Tuning a minibinder against a PemK/MazF family toxin

The target is a type II toxin-antitoxin system PemK/MazF family toxin from the PVC group: MPRANPGEVWIVDLGLAAKVRPCLILGDYPKDDELALVIIVPHTTAVRNNRWEVSIPKTFLKTGVFHLQQLQAVPVVRLQRRIGELTEEELRLVRSKLSELLHLAPPAT

The starting binder has 66 residues: SEEELRRFKRALRKAYAFKRVMLAGGDVSQEAWEADDRAQEIIEAYWAKYGAREGLSLEEFVALFQ

Here is the predicted structure of the unmutated complex.
């Protein structure tokens, strides 16, 4: 299985109650001496219109949003297949909102 | 209630069917994705009502109904 890279979108088996979703890859693929986990944010069609939902239209995604509040680590074996990637600008937008959500780095205005 | 249980079991069947398509590399419609999101909401609501306070994770709870 090819390694997943930050900015790519993959179909992921989230486990739970048979939940399978497109997920944005945010972290580096783990090295052999690290936990076999990758950090992701799922995409959903269940739009709630809150500030932590980010809409990024792509031909490979249905109409919906990335739910930043569902940021999570998943075992790398749960990654199924790559379906596309975000542009640098799109990824920067997501990362900016995540920094705000997590209170990381000096605050953006 | 019996009605809530039937609705939950139907949502589970839909979720597993959707999962099988997605794991097989299938493409699905916007409507199919929306239906699966609704199914997941039903599953989670039922678990929150009848499983979470028993200390069961969602996965553990769902396993009781395979």
């Amino acid at each position: 299985m090819p390694r997943a890279n930050p900015g790519e979108v993959w179909i992921v088996d989230l486990g739970l109650a048979a939940k399978v979703r497109p997920c944005l890859i945010l972290g580096d693929y783990p090295k052999d001496d690290e936990l076999a986990l990758v950090i992701i944010v799922p995409h959903t069609t269940a739009v709630r219109n809150n500030r932590w939902e980010v809409s990024i239209p792509k031909t490979f995604l249905k109409t919906g949003v990335f739910h930043l509040q569902q940021l999570q680590a998943v075992p790398v074996v749960r990654l199924q297949r790559r379906i596309g990637e975000l542009t640098e600008e799109e990824l920067r937008l997501v990362r900016s909102k995540l920094s705000e959500l997590l209170h990381l780095a000096p605050p953006a205005t | 209630s019996e009605e809530e249980l039937r609705r939950f079991k139907r949502a589970l069947r839909k979720a597993y069917a959707f999962k099988r398509v997605m794991l097989a590399g299938g493409d699905v419609s916007q409507e199919a994705w929306e239906a699966d999101d609704r199914a997941q909401e039903i599953i989670e609501a039922y678990w929150a009502k009848y499983g979470a306070r028993e200390g069961l994770s969602l996965e553990e709870f769902v396993a009781l109904f395979q």

The site spans the target's strand and loop residues from Gly15 to Arg21 and from His43 to Arg48, along with Ile11, Asp13, Lys62, Thr63, Gln80 and Arg81. The binder meets it with three helices and the loop after helix 1. Every structure and binding outcome here comes from computation, and none has been measured. All substitutions are in the binder, and each trial is compared with the running best, initially the starting design.

What happens when p.Asp37Glu lengthens an acidic side chain in helix 2? It is predicted to impair binding. Asp37 forms a salt bridge with the target's Arg21 and hydrogen bonds to Thr44 and Thr45. Glutamate keeps the first two partners but loses Thr45, while the binder's Glu34 and Ile43 also lose contacts. The extra carbon seems to fit less neatly in this setting.

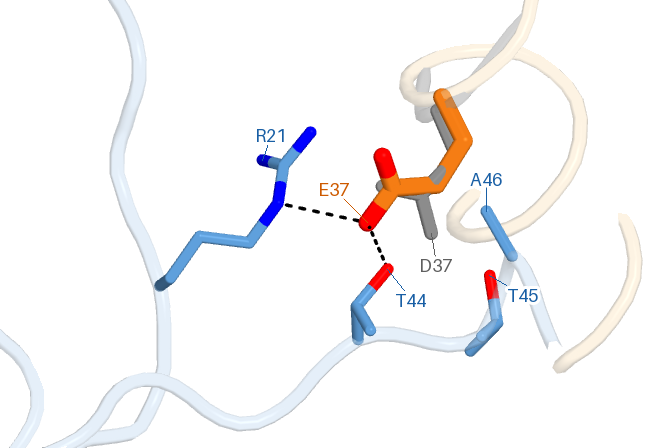
The p.Asp37Glu site, with the old side chain gray, the new one orange, and target residues Arg21, Thr44, Thr45 and Ala46 blue. Dashes in these pictures mark polar contacts in a single prediction; only those that persist from model to model count as bonds in the text.

How does p.Leu23Ile in helix 1 fare with p.Asp36Tyr in helix 2? Predicted binding is about the same, so neither is kept. Isoleucine rests against the target's Gln80 as leucine does. Tyr36 trades a salt bridge with the target's Arg21 for hydrogen bonds to the backbone of Ala18 and Val20. Gains and losses, here and nearby, may cancel out.

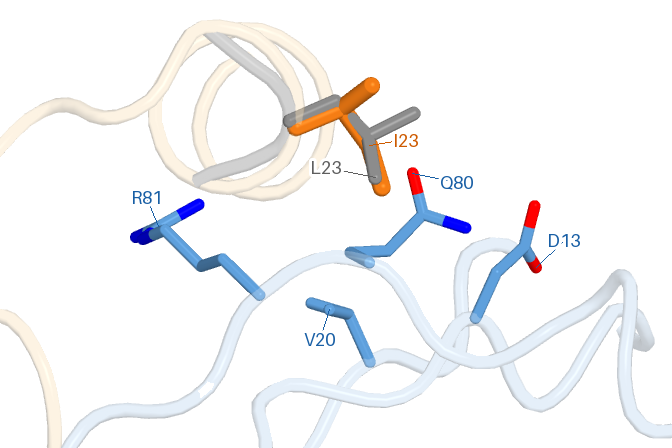
The p.Leu23Ile substitution beside target residues Val20, Gln80 and Arg81.

What about p.Glu34Phe in helix 2 with p.Glu59Ser in helix 3? This variant is less likely to bind, by the model. Position 34 exchanges packing against the target's Thr45 for a hydrogen bond from its own backbone, and position 59 only grazes the target's Leu16 before and after. These small shifts do not explain the decline.

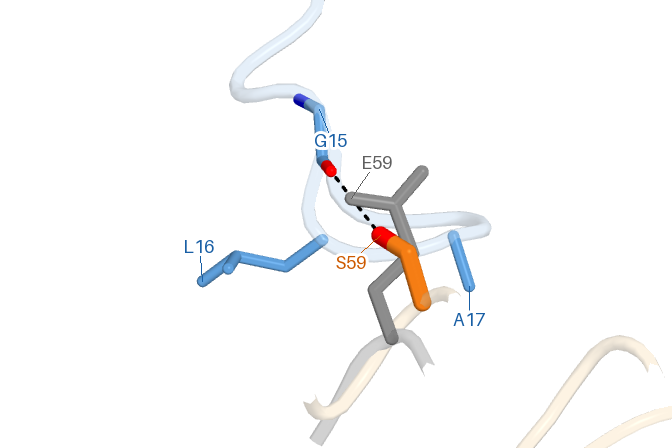
The p.Glu59Ser substitution near target residues Gly15, Leu16 and Ala17.

Suppose p.Lys19Met in helix 1 joins p.Gln30Leu in helix 2: what follows? Predicted binding diminishes sharply, and the binder has no reliable placement. In the running best, its Lys19 pairs with the target's Asp13, and Gln30 hydrogen bonds to the backbone of the target's Thr63. Neither hydrophobic replacement can make those polar links, but this trial cannot say which loss matters.

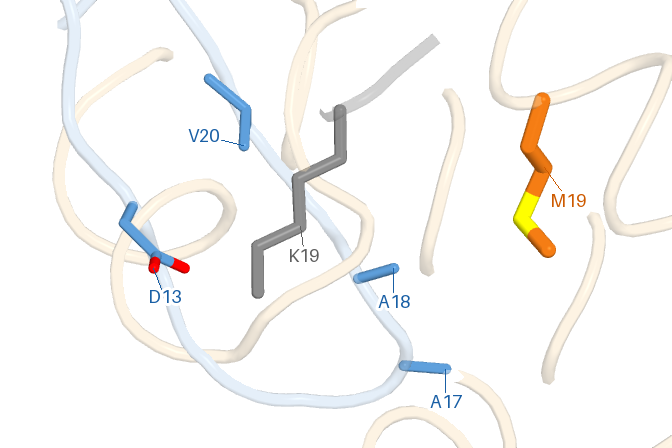
The p.Lys19Met variant laid onto the earlier design's pose, near target residues Asp13, Ala18 and Val20.

And if p.Gln30Leu comes with p.Asp27Thr in the loop? The pair is predicted to impair binding severely. Again no dependable complex emerges. Threonine lacks the charge with which Asp27 pairs with the target's Lys62, and leucine cannot hydrogen bond to Thr63. Suspicion falls on the shared Gln30 substitution, though it is not isolated.

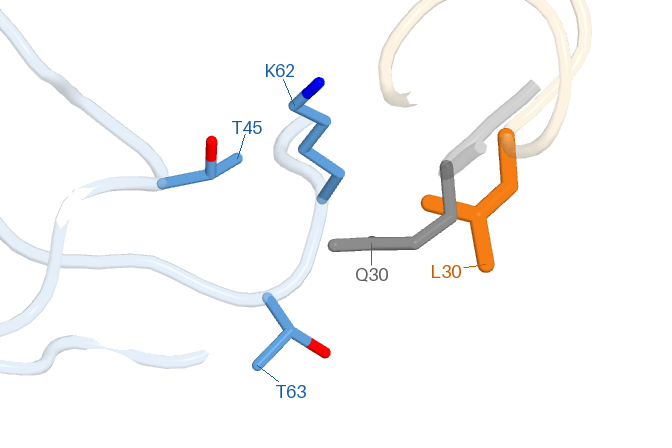
The p.Gln30Leu substitution with target residues Thr45, Lys62 and Thr63.

What comes of combining p.Asp37Glu with p.Leu58Tyr in helix 3? The model makes this design less likely to bind. Tyr58 retains leucine's contact with the target's Ala17 and reaches Leu16 too, while Glu37 again loses the hydrogen bonds to Thr45. The outcome resembles that of p.Asp37Glu alone, so the ring offers no evident rescue.

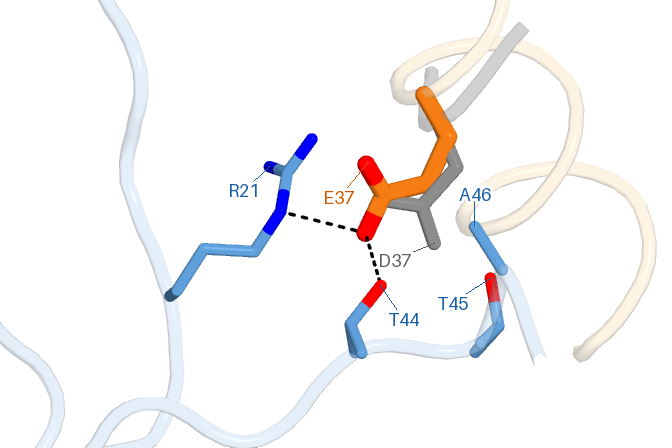
The p.Asp37Glu substitution facing target residues Arg21, Thr44, Thr45 and Ala46.

What does p.Gln40His do in helix 2? It is predicted to boost binding, and becomes part of the running best. Gln40 hydrogen bonds to the backbone of the target's Ala17 and lies against its Lys19. Histidine gives up that bond but covers both Ala18 and Lys19. A flat ring apparently suits this surface better than a flexible amide, even though the binder's Ile43 loses touch with Ala17.

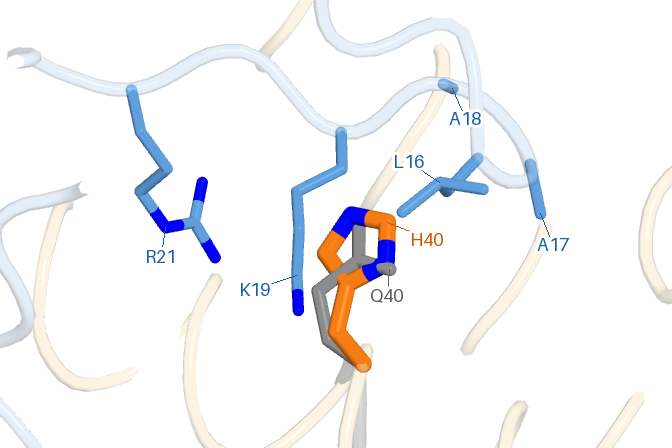
The p.Gln40His substitution beside target residues Ala17, Ala18 and Lys19.

How does p.Trp33His, a smaller ring in helix 2, compare? It leaves predicted binding essentially unchanged and is not carried forward. Tryptophan spreads across the target's Val20, Arg21, Pro22 and Lys62, whereas histidine touches only Lys62. Much of the large ring's coverage therefore seems dispensable.

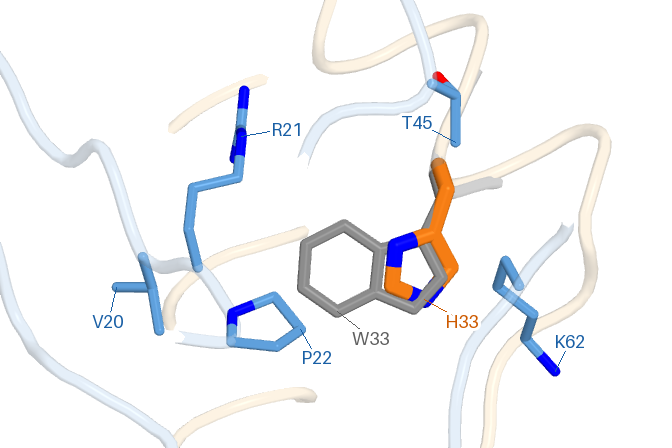
The p.Trp33His substitution with target residues Val20, Arg21, Pro22 and Lys62.

What if p.Val28Pro in the loop accompanies p.Asp37Glu? Together they are predicted to improve binding, and both enter the running best. Pro28 preserves valine's main-chain hydrogen bond to the target's Lys62, and the binder's Gly26 gains one to Arg81. Glu37 holds the target's Arg21 and Thr44 but loses Thr45, as before. Proline may stiffen the loop in a useful shape, though His40 is also new since the earlier glutamate trials, so the credit is uncertain.

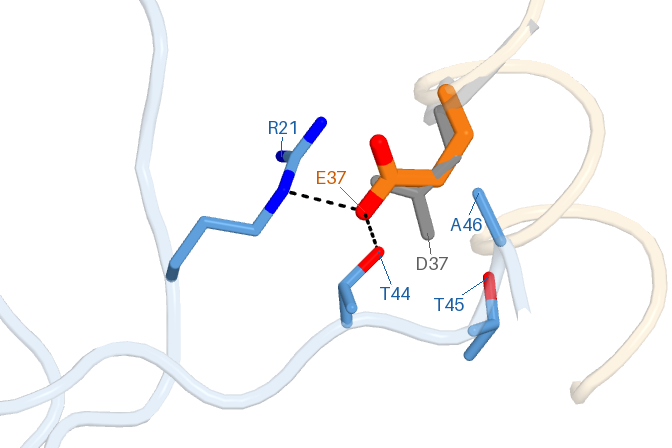
The p.Asp37Glu substitution among target residues Arg21, Thr44, Thr45 and Ala46.

Where do p.Ala15Tyr in helix 1 and p.Gln30Trp in helix 2 lead? They are predicted to diminish binding greatly, leaving no trustworthy arrangement of the two chains. The binder's small Ala15 sits at the fringe of the target's Ala17 and Ala18, where tyrosine may not fit. Tryptophan removes the amide that bonds to the target's Thr63. Either could be responsible.

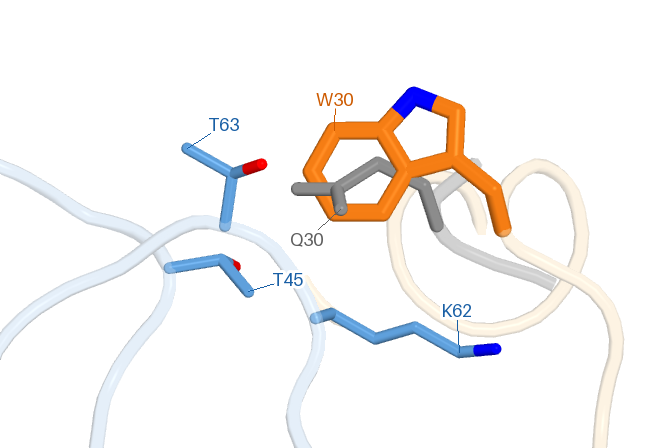
The p.Gln30Trp substitution near target residues Thr45, Lys62 and Thr63.

What is the effect of p.Glu41Gln in helix 2? The design is about as likely to bind, by the model, and Glu41 stays. Neutral glutamine loses the salt bridge with the target's Arg48 and merely brushes Ala46. That ion pair seems to add little, perhaps because water competes for both charges.

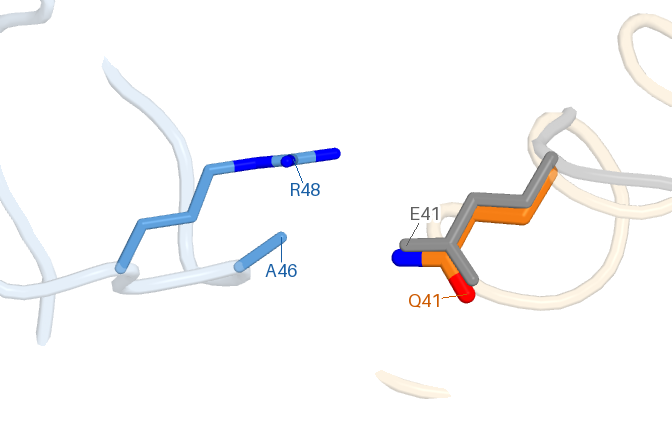
The p.Glu41Gln substitution beside target residues Ala46 and Arg48.

How do p.Ala15Gln in helix 1 and p.Glu34Lys in helix 2 work together? The result is far less likely to bind, by the model. Gln15 goes beyond alanine's faint contact, hydrogen bonding to the backbone of the target's Ala17 and pressing on Ala18. Position 34 hardly reaches the target's Thr45 either way. The contacts do not account for the drop, though a charge reversal facing a site rich in arginine and lysine may contribute.

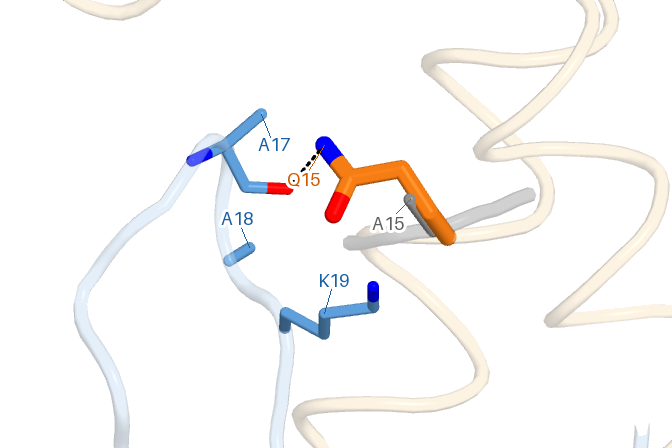
The p.Ala15Gln substitution with target residues Ala17, Ala18 and Lys19.

What happens when p.Lys19Met and p.Trp33His are paired? They are predicted to boost binding, and the running best takes both. Met19 loses the salt bridge to the target's Asp13 but still lies on Ala18 and Val20, and the binder's Leu23 now reaches Val20 too. His33 keeps the target's Thr45 and Lys62 while releasing Arg21 and Pro22. Since p.Trp33His alone was neutral in an earlier design, methionine on this hydrophobic patch is the likelier, unproven, cause. Its acceptance here also strengthens the suspicion against p.Gln30Leu.

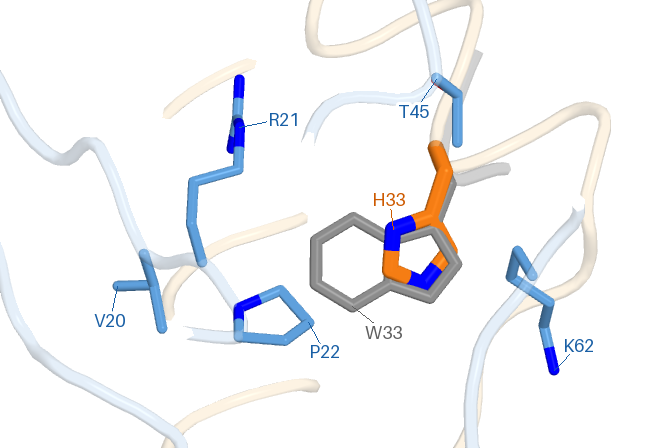
The p.Trp33His substitution among target residues Arg21, Pro22, Thr45 and Lys62.

What follows from p.Leu23Tyr in helix 1 with p.Pro28Gly in the loop? A large loss of binding is predicted. Tyr23 keeps leucine's contacts with the target's Val20 and Gln80 and adds a hydrogen bond to Asp13, while Gly28 retains the main-chain bond to Lys62. Contacts alone give no explanation. Glycine may loosen the loop, or the bulkier ring may fit poorly.

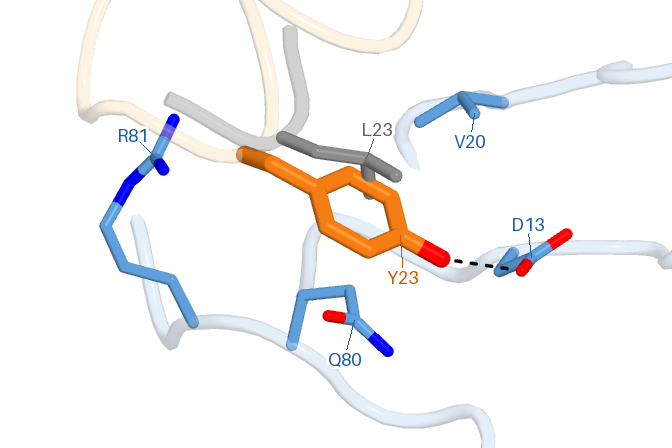
The p.Leu23Tyr substitution near target residues Asp13, Val20 and Gln80.

How does helix 1 respond to p.Ala15Trp and p.Met19Phe? These are predicted to impair binding severely, and the binder cannot be placed with confidence. Ala15 and Met19 lie a turn apart, facing the target's Ala17, Ala18 and Val20. Two rigid rings may crowd a surface that accommodates a methyl group and a flexible chain.

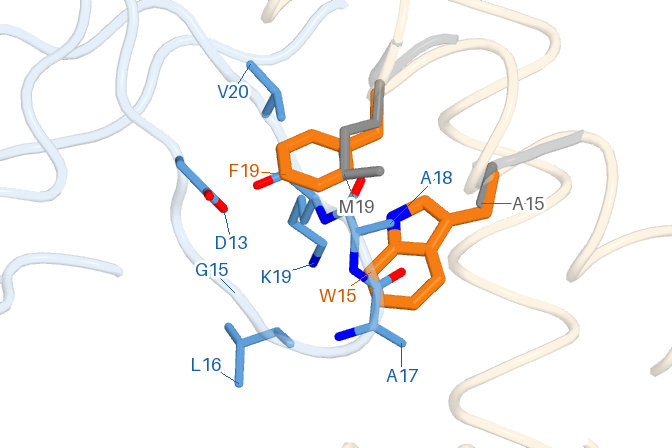
The p.Ala15Trp and p.Met19Phe variant laid onto the earlier design's pose, near target residues Ala17, Ala18 and Val20.

What do p.Glu34Arg and p.Glu41Arg do in helix 2? They diminish predicted binding. Position 34 remains at the margin of the target's Thr45, and Arg41 loses the salt bridge with the target's Arg48. Losing that bridge was harmless with glutamine, so added positive charge near a basic surface is the more plausible problem.

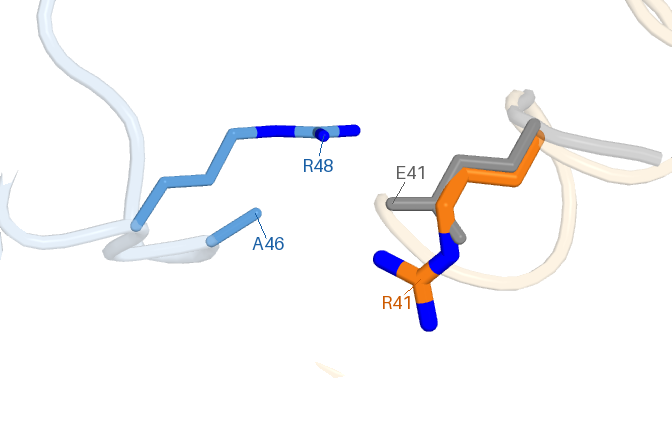
The p.Glu41Arg substitution beside target residues Ala46 and Arg48.

How does p.Tyr16Val in helix 1 combine with p.Glu37Tyr in helix 2? The variant is less likely to bind, by the model. Valine largely gives up tyrosine's packing on the target's Ala18. Tyr37 finds a hydrogen bond to the target's Arg48 but abandons Arg21 and Thr44. Both losses could count.

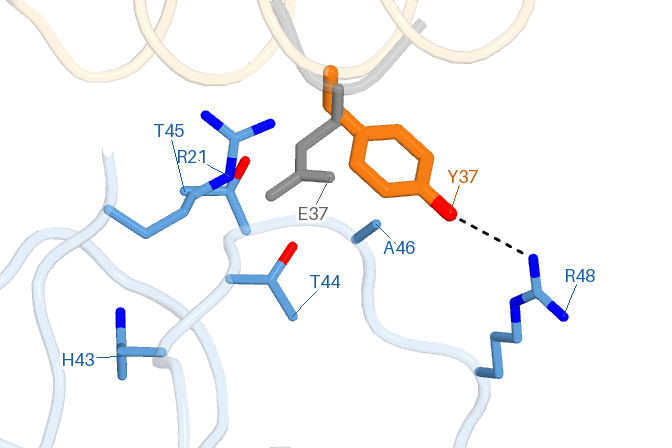
The p.Glu37Tyr substitution with target residues Arg21, Thr44, Ala46 and Arg48.

What about p.Glu34Asp with p.Glu37Ile, both in helix 2? The pair is predicted to diminish binding steeply. Asp34 gains a hydrogen bond to the target's Thr45, but Ile37 keeps only the packing on Ala46. Leaving the target's Arg21 and Thr44 without this carboxylate probably outweighs the gain.

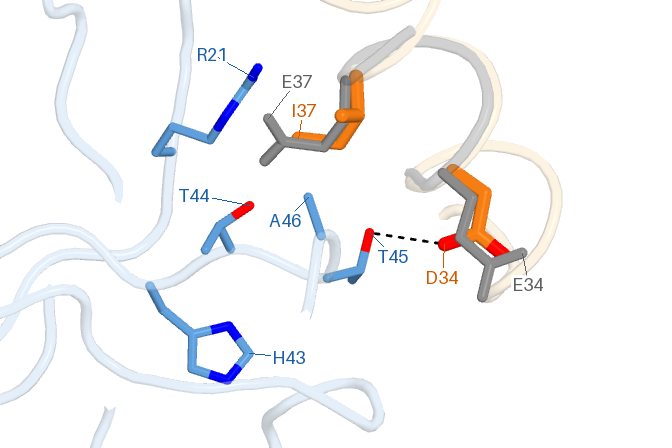
The p.Glu34Asp and p.Glu37Ile substitutions facing target residues Arg21, Thr44, Thr45 and Ala46.

And what results from p.Glu37Trp with p.His40Gln in the same helix? This design is much less likely to bind, by the model. Trp37 lies across the target's Arg21, Thr44, Thr45 and Ala46 without glutamate's salt bridge or hydrogen bond. Gln40 regains the backbone of the target's Ala17 but leaves Ala18, undoing an earlier improvement, and the binder's Met22 and Gly26 each lose a contact. Broad packing seems a poor substitute for charge pairing here, although both substitutions may share the blame.

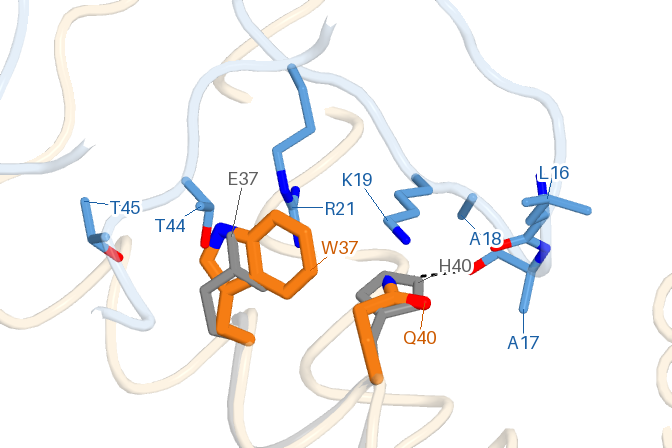
The p.Glu37Trp and p.His40Gln substitutions near target residues Ala17, Ala18, Arg21 and Thr44.

The best design overall carries p.Lys19Met, p.Val28Pro, p.Trp33His, p.Asp37Glu and p.Gln40His. It is far more likely to bind than the starting design, by the model, and its interface is predicted with confidence.

Its sequence is: SEEELRRFKRALRKAYAFMRVMLAGGDPSQEAHEADERAHEIIEAYWAKYGAREGLSLEEFVALFQ

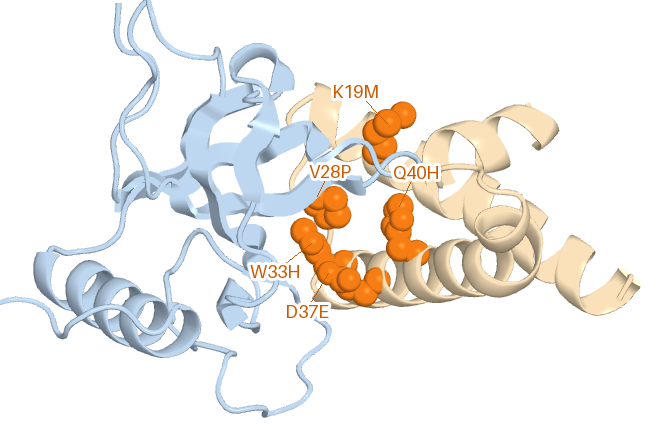
The whole final complex, with the target pale blue, the binder pale orange and the side chains that differ from the start as orange spheres.

Along the target's stretch from Leu16 to Val20, the predictions favor close packing without excess bulk. The binder supplies this through Tyr16, Met19, Met22 and Leu23, with Leu58 and Val62 against the target's Ala17. Histidine at binder position 40 is the one improvement shown in isolation. Position 15 seems best left small, although its larger replacements all came with a second substitution.

At the polar part of the site, the predictions favor an acid at binder position 37 for the target's Arg21 and Thr44, with the choice of aspartate or glutamate depending on context. They also favor keeping Gln30 for the target's Thr63, and a loop in which Gly26, Asp27 and Pro28 engage the target's Arg81 and Lys62. Binder position 33 needs no large ring, and the salt bridges from positions 36 and 41 appear negotiable.

The changes to avoid, judging from paired substitutions, are hydrophobic or aromatic residues at binder positions 30 and 37, positive charge at 34 and 41, added bulk at 15 and 19, and tyrosine at 23 together with glycine at 28. An extra hydrogen bond or contact does not by itself make a design more likely to bind in these predictions.